Client: The target is a bacterial Fic family protein: MTFPVSEQVTEQVKKLVKVLDKEMDRQEIQNKLGLSHRENFRSNYLKPALNVGFVEMTIPDKPNSSLQKYRLTILGKQLKGKL

The starting antibody Fv is: VH: DVQLQESGPSLVKPSQTLSLTCSVTGDSLIIGLKSWIRKFPGNRLEYMGFVLDEGLEFYNPSLKSRISITRDTSKNQYYLDLNSVTTEDTATYYCANNQLKYWGQGTLVTVSA VL: DIVLTQSPATLSVTPGNSVSLSCRASQSVDFHLHWYQQKSHESPRLLIKYRKVLGSGIPSRFSGSGSGTDFTLSINSVETEDFGMYFCQQNKELPVTFGGGTKLEIK

Predicted structure:
Amino acid sequence: MTFPVSEQVTEQVKKLVKVLDKEMDRQEIQNKLGLSHRENFRSNYLKPALNVGFVEMTIPDKPNSSLQKYRLTILGKQLKGKL
Amino acid sequence: DVQLQESGPSLVKPSQTLSLTCSVTGDSLIIGLKSWIRKFPGNRLEYMGFVLDEGLEFYNPSLKSRISITRDTSKNQYYLDLNSVTTEDTATYYCANNQLKYWGQGTLVTVSA
Amino acid sequence: DIVLTQSPATLSVTPGNSVSLSCRASQSVDFHLHWYQQKSHESPRLLIKYRKVLGSGIPSRFSGSGSGTDFTLSINSVETEDFGMYFCQQNKELPVTFGGGTKLEIK
Repeated sequence: MTFPVSEQVTEQVKKLVKVLDKEMDRQEIQNKLGLSHRENFRSNYLKPALNVGFVEMTIPDKPNSSLQKYRLTILGKQLKGKL
Repeated sequence: DVQLQESGPSLVKPSQTLSLTCSVTGDSLIIGLKSWIRKFPGNRLEYMGFVLDEGLEFYNPSLKSRISITRDTSKNQYYLDLNSVTTEDTATYYCANNQLKYWGQGTLVTVSA
Repeated sequence: DIVLTQSPATLSVTPGNSVSLSCRASQSVDFHLHWYQQKSHESPRLLIKYRKVLGSGIPSRFSGSGSGTDFTLSINSVETEDFGMYFCQQNKELPVTFGGGTKLEIK
């Protein structure tokens, strides 16, 4: 069984990378993207960006922390610079 | 639930190009950085580099002039080319994905005259 | 490059006893320090990510601690399947680098 190795950098991930500045919590990012649906944001924007390594949590050992914020990695900053 | 498998020759002569293929199967949501790592005799690991979409790539400076990593998304494969090998390039070569969570089984490549 | 120095190079332990493995970085890697296990004839297996977050399916007898430049992998009550090589890895900066490894062997 195989699946296609398709584009790793989706339009949703690019939009997230463009709006992410310094450190932002989930609600700030969702607001900047104009997204009201939390699951859509998590599944199509945040999780893919974390998985590829463009975005990182500031408290990775407590992923559900109310103090959790997100920031660009070095790779994420490189992508943002090309957008 | 991602599987990576290296393939290619197990013996390469000095001055030739070492060419390996990584075949990827499993869930596409796990696909991330396409990386190559090698382990020398004596258990020293060296990160060789990655490639990704949008011109995002990195090659270890120790290998920059000799290394190329390419991909063919229609075949779910990516490739390592290491030019001008010497016996010091004898190592087990691994392909890896997604922040180095998924690794292939490794393939031993011996560089010998 | 960030150099990771692991100590000891070899650690002999009787099953049932606990051990700690050290990894020191030449400069701060913040929390970007991860641990891998590699048994003979196998590929590396992610044990701990971000200094202390257990990888998927990893037994709770494994734990990690530390930050900055000084990190520890602990194995509580070593089991026979735990013998093998252990590597730390940083991805704070490119190139990604690995420690030289600690061999855990039966005493």

Consultant: All structures and binding effects here come from computation, not measurement.

Client: Numbering each chain sequentially, would the heavy K34W and N98G mutant hurt the binder's grip?

Consultant: No, predicted binding holds steady, so the start remains the working design. Heavy Trp34 only grazes target Val5, where lysine had no stable contact, and position 98 trades a faint touch on target Val52 for one on Leu75. The pose shifts, but neither new residue gains much purchase.

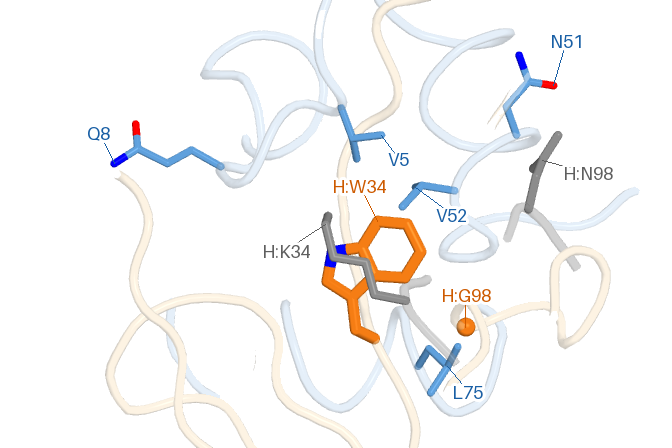
Heavy K34W and N98G near target Val5, Val52 and Leu75, with old side chains gray, new ones orange and target residues blue. Throughout, dashed lines are the polar contacts of just the one model drawn; the text follows the consensus of the predictions, so the two can differ.

Client: Does light N91S impair binding?

Consultant: No, modelled binding is left intact. Asparagine had no lasting contact and serine just brushes target Ile74, so little seems at stake. The working design stays.

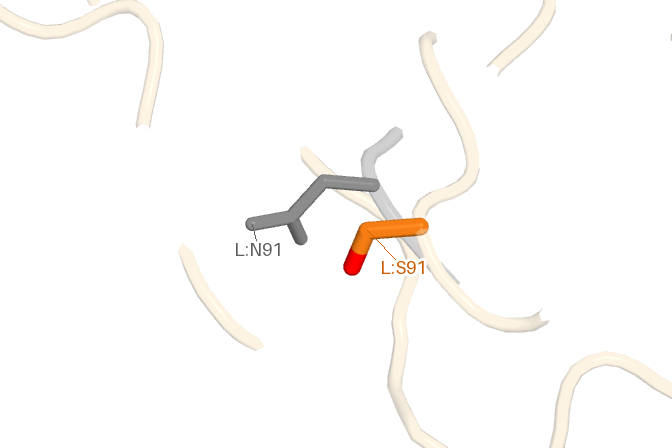
Light N91S, with no target residue near enough to draw.

Client: Would heavy N98G with light F31E disrupt binding?

Consultant: No, predicted binding looks undisturbed, and neither is kept. Light 31 gives up packing on target Thr58 and Pro60 for a salt bridge to Arg71, but light Asp30 loses its own bridge to that arginine, so one ion pair may simply replace another. The pose shifts, and heavy Gly98 only skims target Leu75.

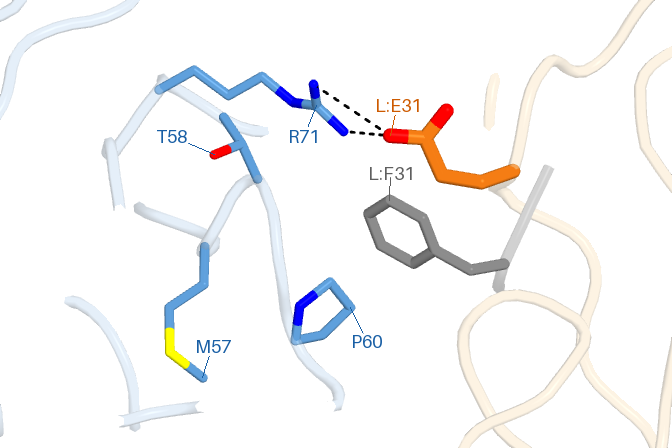
Light F31E beside target Thr58, Pro60 and Arg71.

Client: Would heavy L33I with light V96F hurt the grip?

Consultant: No, they are predicted to improve it, and this mutant becomes the working design. Heavy 33 packs against target Leu75 either way. Light Val96 had no steady partner, whereas phenylalanine reaches target Ile74 and Leu75. Covering that hydrophobic helix surface plausibly helps, though the two mutations share the result.

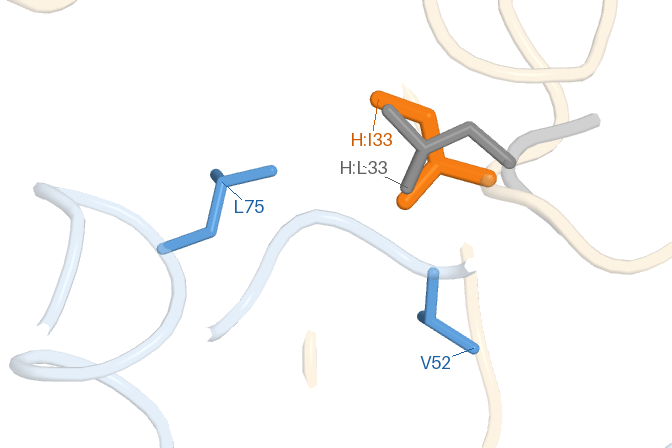
Heavy L33I near target Val52 and Leu75.

Client: Does heavy L52Y impair binding?

Consultant: No, it greatly improves predicted binding and joins the working design. In CDR-H2, leucine lay against target Val9 and Phe54; tyrosine lies against Phe54 and Leu79. Heavy Asp53 also gains a salt bridge to target Lys14, and light Leu94 settles onto target Leu75. The broad ring probably fits this hydrophobic patch better and helps seat its neighbours.

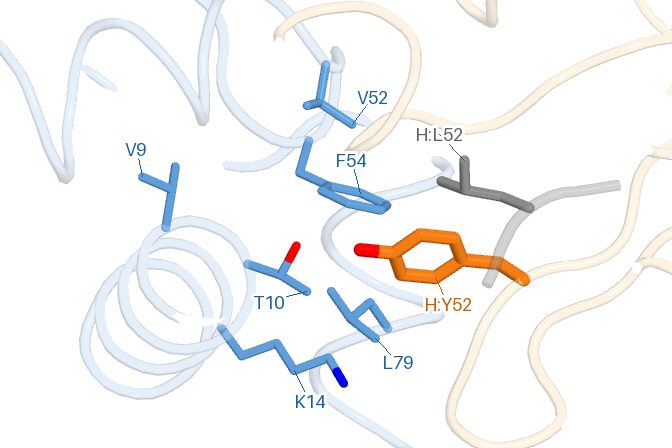
Heavy L52Y among target Val9, Lys14, Phe54 and Leu79.

Client: Would light F96P disrupt binding?

Consultant: Yes, severely in the prediction, so Phe96 stays. Proline loses the packing on target Ile74 and Leu75, the pose moves, and heavy Asp53's bridge to target Lys14 breaks. The ring looks like an anchor, although proline may also distort CDR-L3.

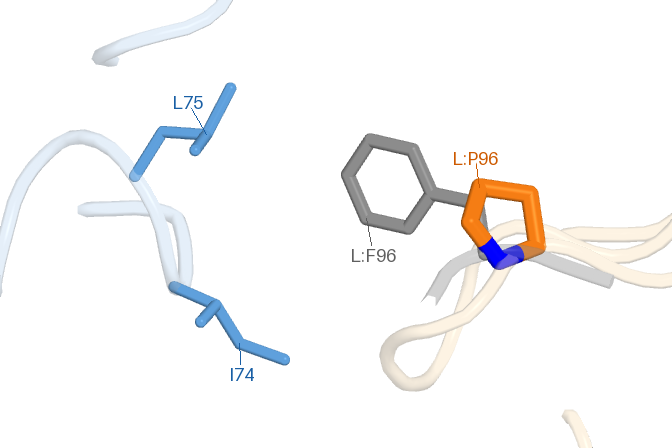
Light F96P beside target Ile74 and Leu75.

Client: Would light H32Y hurt the grip?

Consultant: Yes, it is expected to weaken binding sharply and is dropped. Histidine packs and hydrogen-bonds with target Glu56. Tyrosine does both and adds a hydrogen bond to target Arg71, so the contacts don't explain the loss.

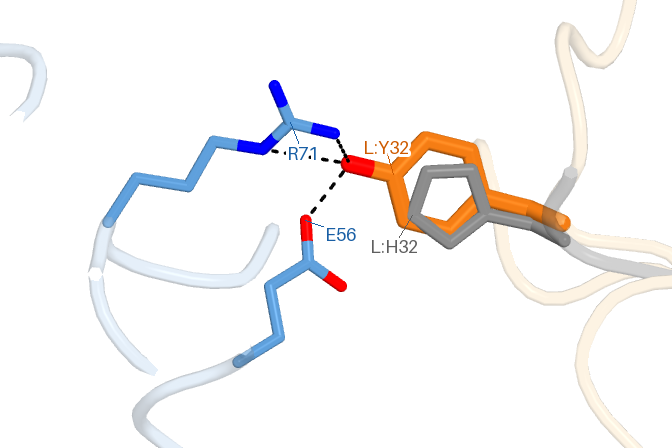
Light H32Y with target Glu56 and Arg71.

Client: Does heavy F58Y with light F31K impair binding?

Consultant: Yes, predicted binding is impaired, and neither is kept. Light Phe31 rested on target Glu56 and Pro60, while lysine barely reaches Thr58. Heavy 58 goes from no stable contact to grazing target Gln78, and heavy Leu56 slips off target Phe54 and Gln78. Either loss of packing could be responsible.

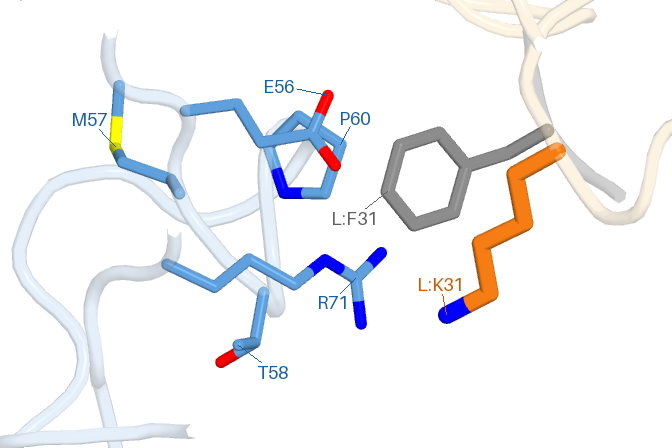
Light F31K near target Glu56, Thr58 and Pro60.

Client: Would heavy Q99K with light F31K disrupt binding?

Consultant: Yes, modelled binding suffers badly, so the working design stands. Heavy Gln99 hydrogen-bonded to the backbone of target Leu50 and sat against Gly53; lysine only packs on Asn51. Light 31 again loses its ring contacts. A neutral amide may suit that backbone better, but the two effects aren't separated.

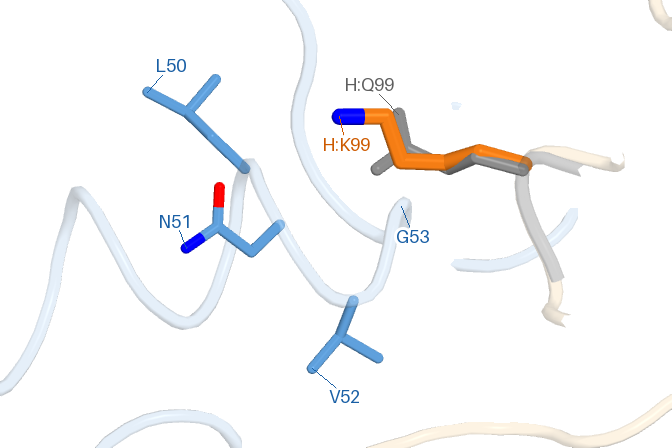
Heavy Q99K beside target Leu50, Asn51 and Gly53.

Client: Would heavy N98R hurt the grip?

Consultant: Yes, it is predicted to weaken binding and is set aside. In the working design, heavy Asn98 hydrogen-bonds to the backbone of target Val52. Arginine merely brushes target Asn51, and heavy Ile31 loses its packing on target Val52. The long side chain probably fits this spot poorly.

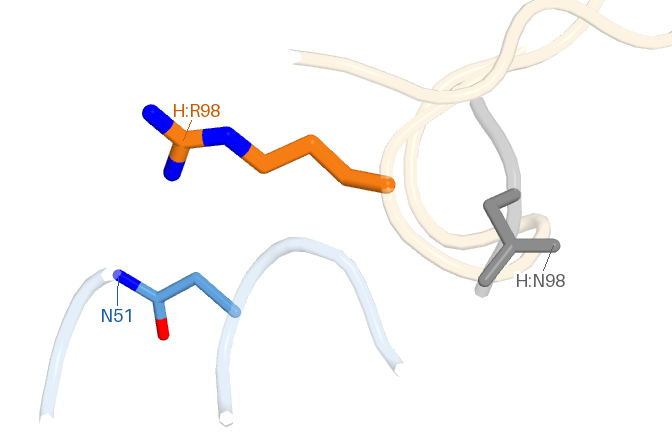
Heavy N98R near target Asn51, with the old binder overlaid on the new pose.

Client: Does heavy N98R with light K52Y impair binding?

Consultant: Yes, computed binding falls steeply, and both are discarded. Heavy Arg98 again forfeits the backbone bond. Light Tyr52 still packs against target Asp61 but cannot form lysine's salt bridge. Since N98R alone costs less, that charge pair likely matters.

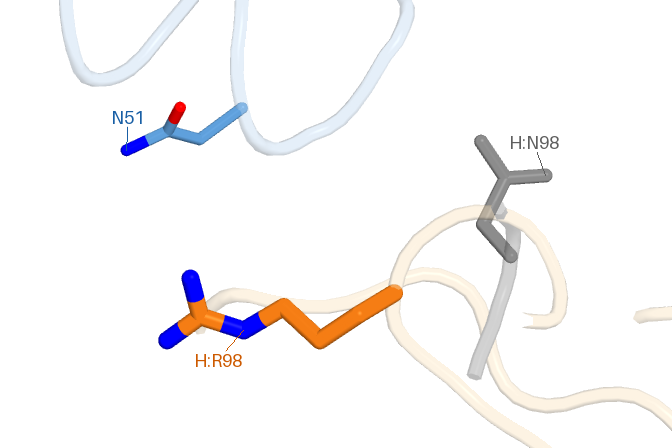
Heavy N98R beside target Asn51, with the old binder superimposed on the new pose.

Client: Would heavy I30F disrupt binding?

Consultant: No, predicted binding looks undisturbed, and the working design is unchanged. Isoleucine only grazed target Ser6, and phenylalanine finds no steady partner, suggesting a peripheral position.

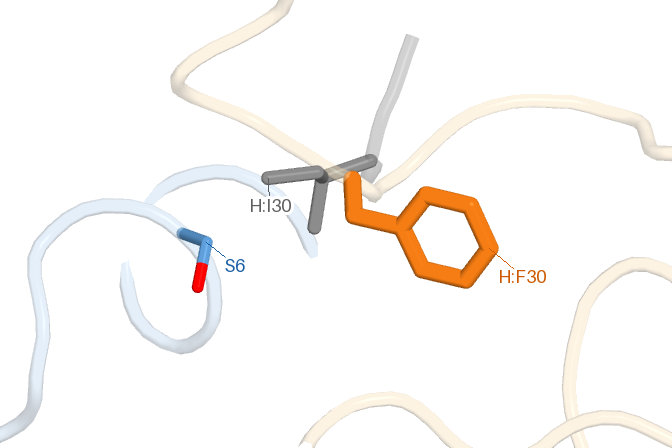
Heavy I30F near target Ser6.

Client: Would heavy F50V hurt the grip?

Consultant: Yes, weaker binding is predicted, so Phe50 stays. Its ring presses on target Leu75, which the shorter valine hardly reaches. The pose shifts, and new hydrogen bonds to target Gln78 and Glu7 apparently don't make up for the lost packing.

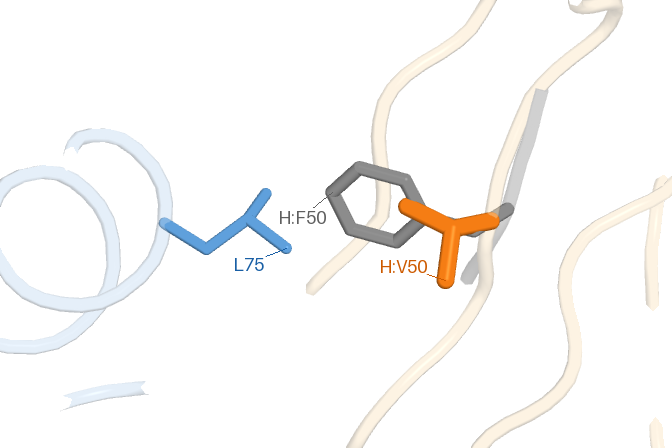
Heavy F50V beside target Leu75.

Client: Does heavy I30L with heavy Y52L impair binding?

Consultant: Yes, heavily in the model, and neither is kept. Heavy 30 remains marginal. Heavy Leu52 meets target Gln8, Val9 and Phe54 but lets go of Leu79; the pose moves and heavy Asp53 loses its bridge to target Lys14. This mirrors the gain from L52Y alone, making the missing tyrosine the likely cause.

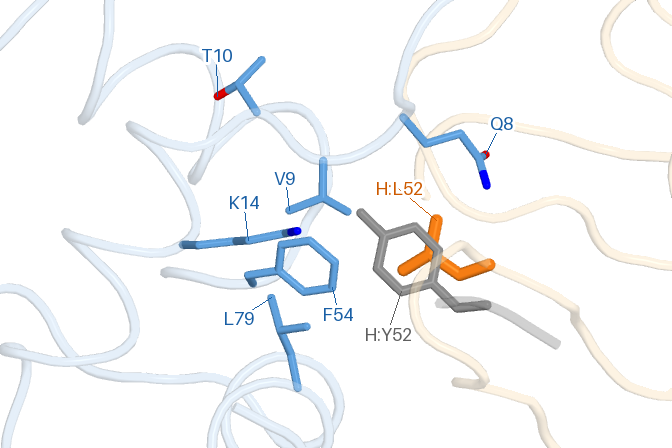
Heavy Y52L among target Gln8, Val9, Lys14, Phe54 and Leu79.

Client: Would heavy N98A with light L94I disrupt binding?

Consultant: Yes, a large loss is predicted, and both are dropped. Alanine's side chain cannot hydrogen-bond to target Val52, and light 94 moves from target Leu75 to Ile74 and Gln78. In the shifted pose, heavy Tyr52 also leaves target Phe54. Either mutation might unsettle the hydrophobic centre.

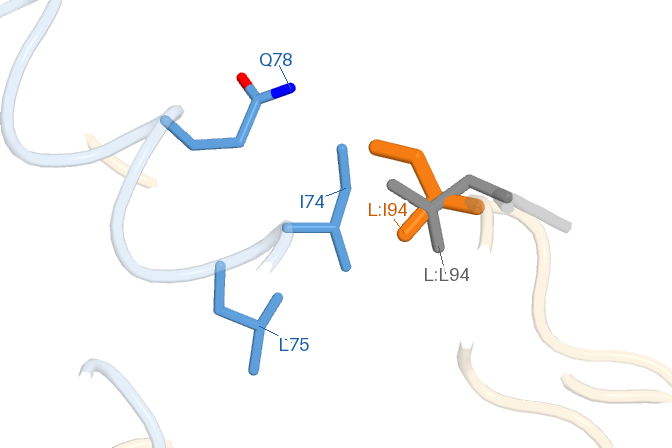
Light L94I beside target Ile74, Leu75 and Gln78.

Client: Would heavy Q99A with light Y50L hurt the grip?

Consultant: Yes, predicted binding is much weaker, so the working design holds. Heavy Ala99 loses the bond to target Leu50's backbone and the contact with Gly53. Light 50 still packs on target Pro60 as leucine. The lost bond is the more visible cost, though aromatic rings also suit proline well.

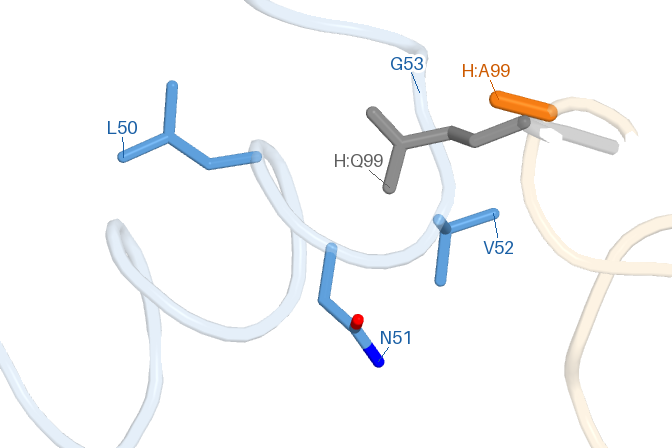
Heavy Q99A near target Leu50, Val52 and Gly53.

Client: Does heavy N98S with light Y50M impair binding?

Consultant: Yes, modelled binding is impaired, and neither is kept. Heavy Ser98 preserves the backbone bond to target Val52, and light Met50 still meets target Pro60. Elsewhere, heavy Leu56 leaves target Phe54 and light Leu94 leaves target Leu75. Keeping the local contacts seems insufficient, but which mutation is responsible is unclear.

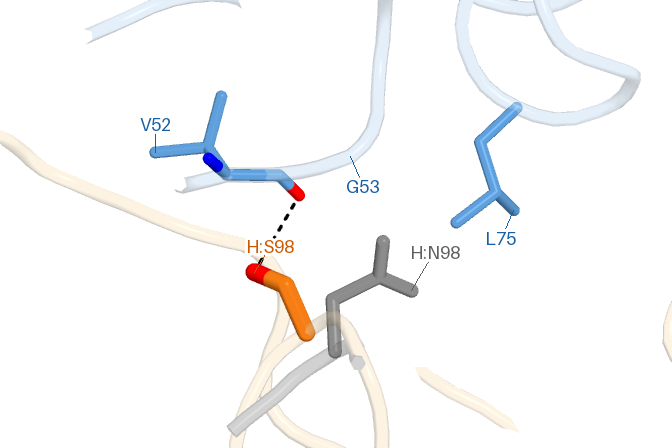
Heavy N98S near target Val52, Gly53 and Leu75.

Client: Which design comes out best?

Consultant: The one carrying heavy L33I, heavy L52Y and light V96F, predicted with a confident interface to bind far better than the start: VH: DVQLQESGPSLVKPSQTLSLTCSVTGDSLIIGIKSWIRKFPGNRLEYMGFVYDEGLEFYNPSLKSRISITRDTSKNQYYLDLNSVTTEDTATYYCANNQLKYWGQGTLVTVSA VL: DIVLTQSPATLSVTPGNSVSLSCRASQSVDFHLHWYQQKSHESPRLLIKYRKVLGSGIPSRFSGSGSGTDFTLSINSVETEDFGMYFCQQNKELPFTFGGGTKLEIK

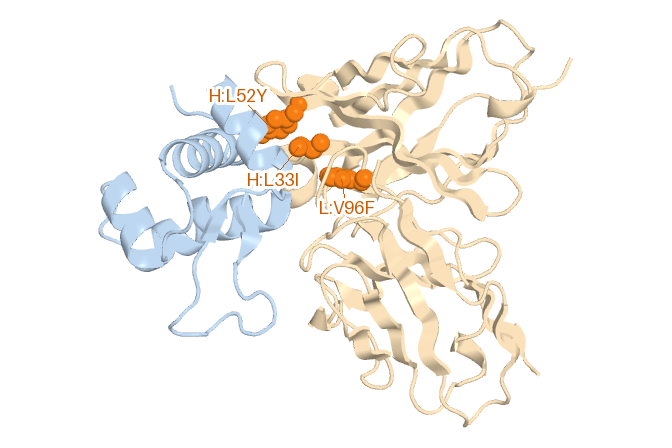
The final complex, with target pale blue, binder pale orange and side chains that differ from the start as orange spheres.

Client: What does this target want from a binder?

Consultant: The predictions favor large hydrophobic side chains over target Phe54, Ile74, Leu75 and Leu79. Aromatic rings at heavy Tyr52, heavy Phe50 and light Phe96 carry that patch, supported by heavy Ile33, heavy Leu56 and light Leu94.

Around it, they favor matched charges: heavy Asp53 and Glu54 against target Lys14, and light Lys52 against target Asp61. Neutral amides at heavy Asn98 and Gln99 suit the backbone of target Val52 and Leu50. Light His32 suits target Glu56, and light Phe31 and Tyr50 cover target Pro60.

They disfavor shrinking the three central rings, placing long positive side chains in CDR-H3, and putting tyrosine at light 32, despite its extra hydrogen bond. Changes at the fringe, such as heavy I30F and light N91S, offer little predicted gain.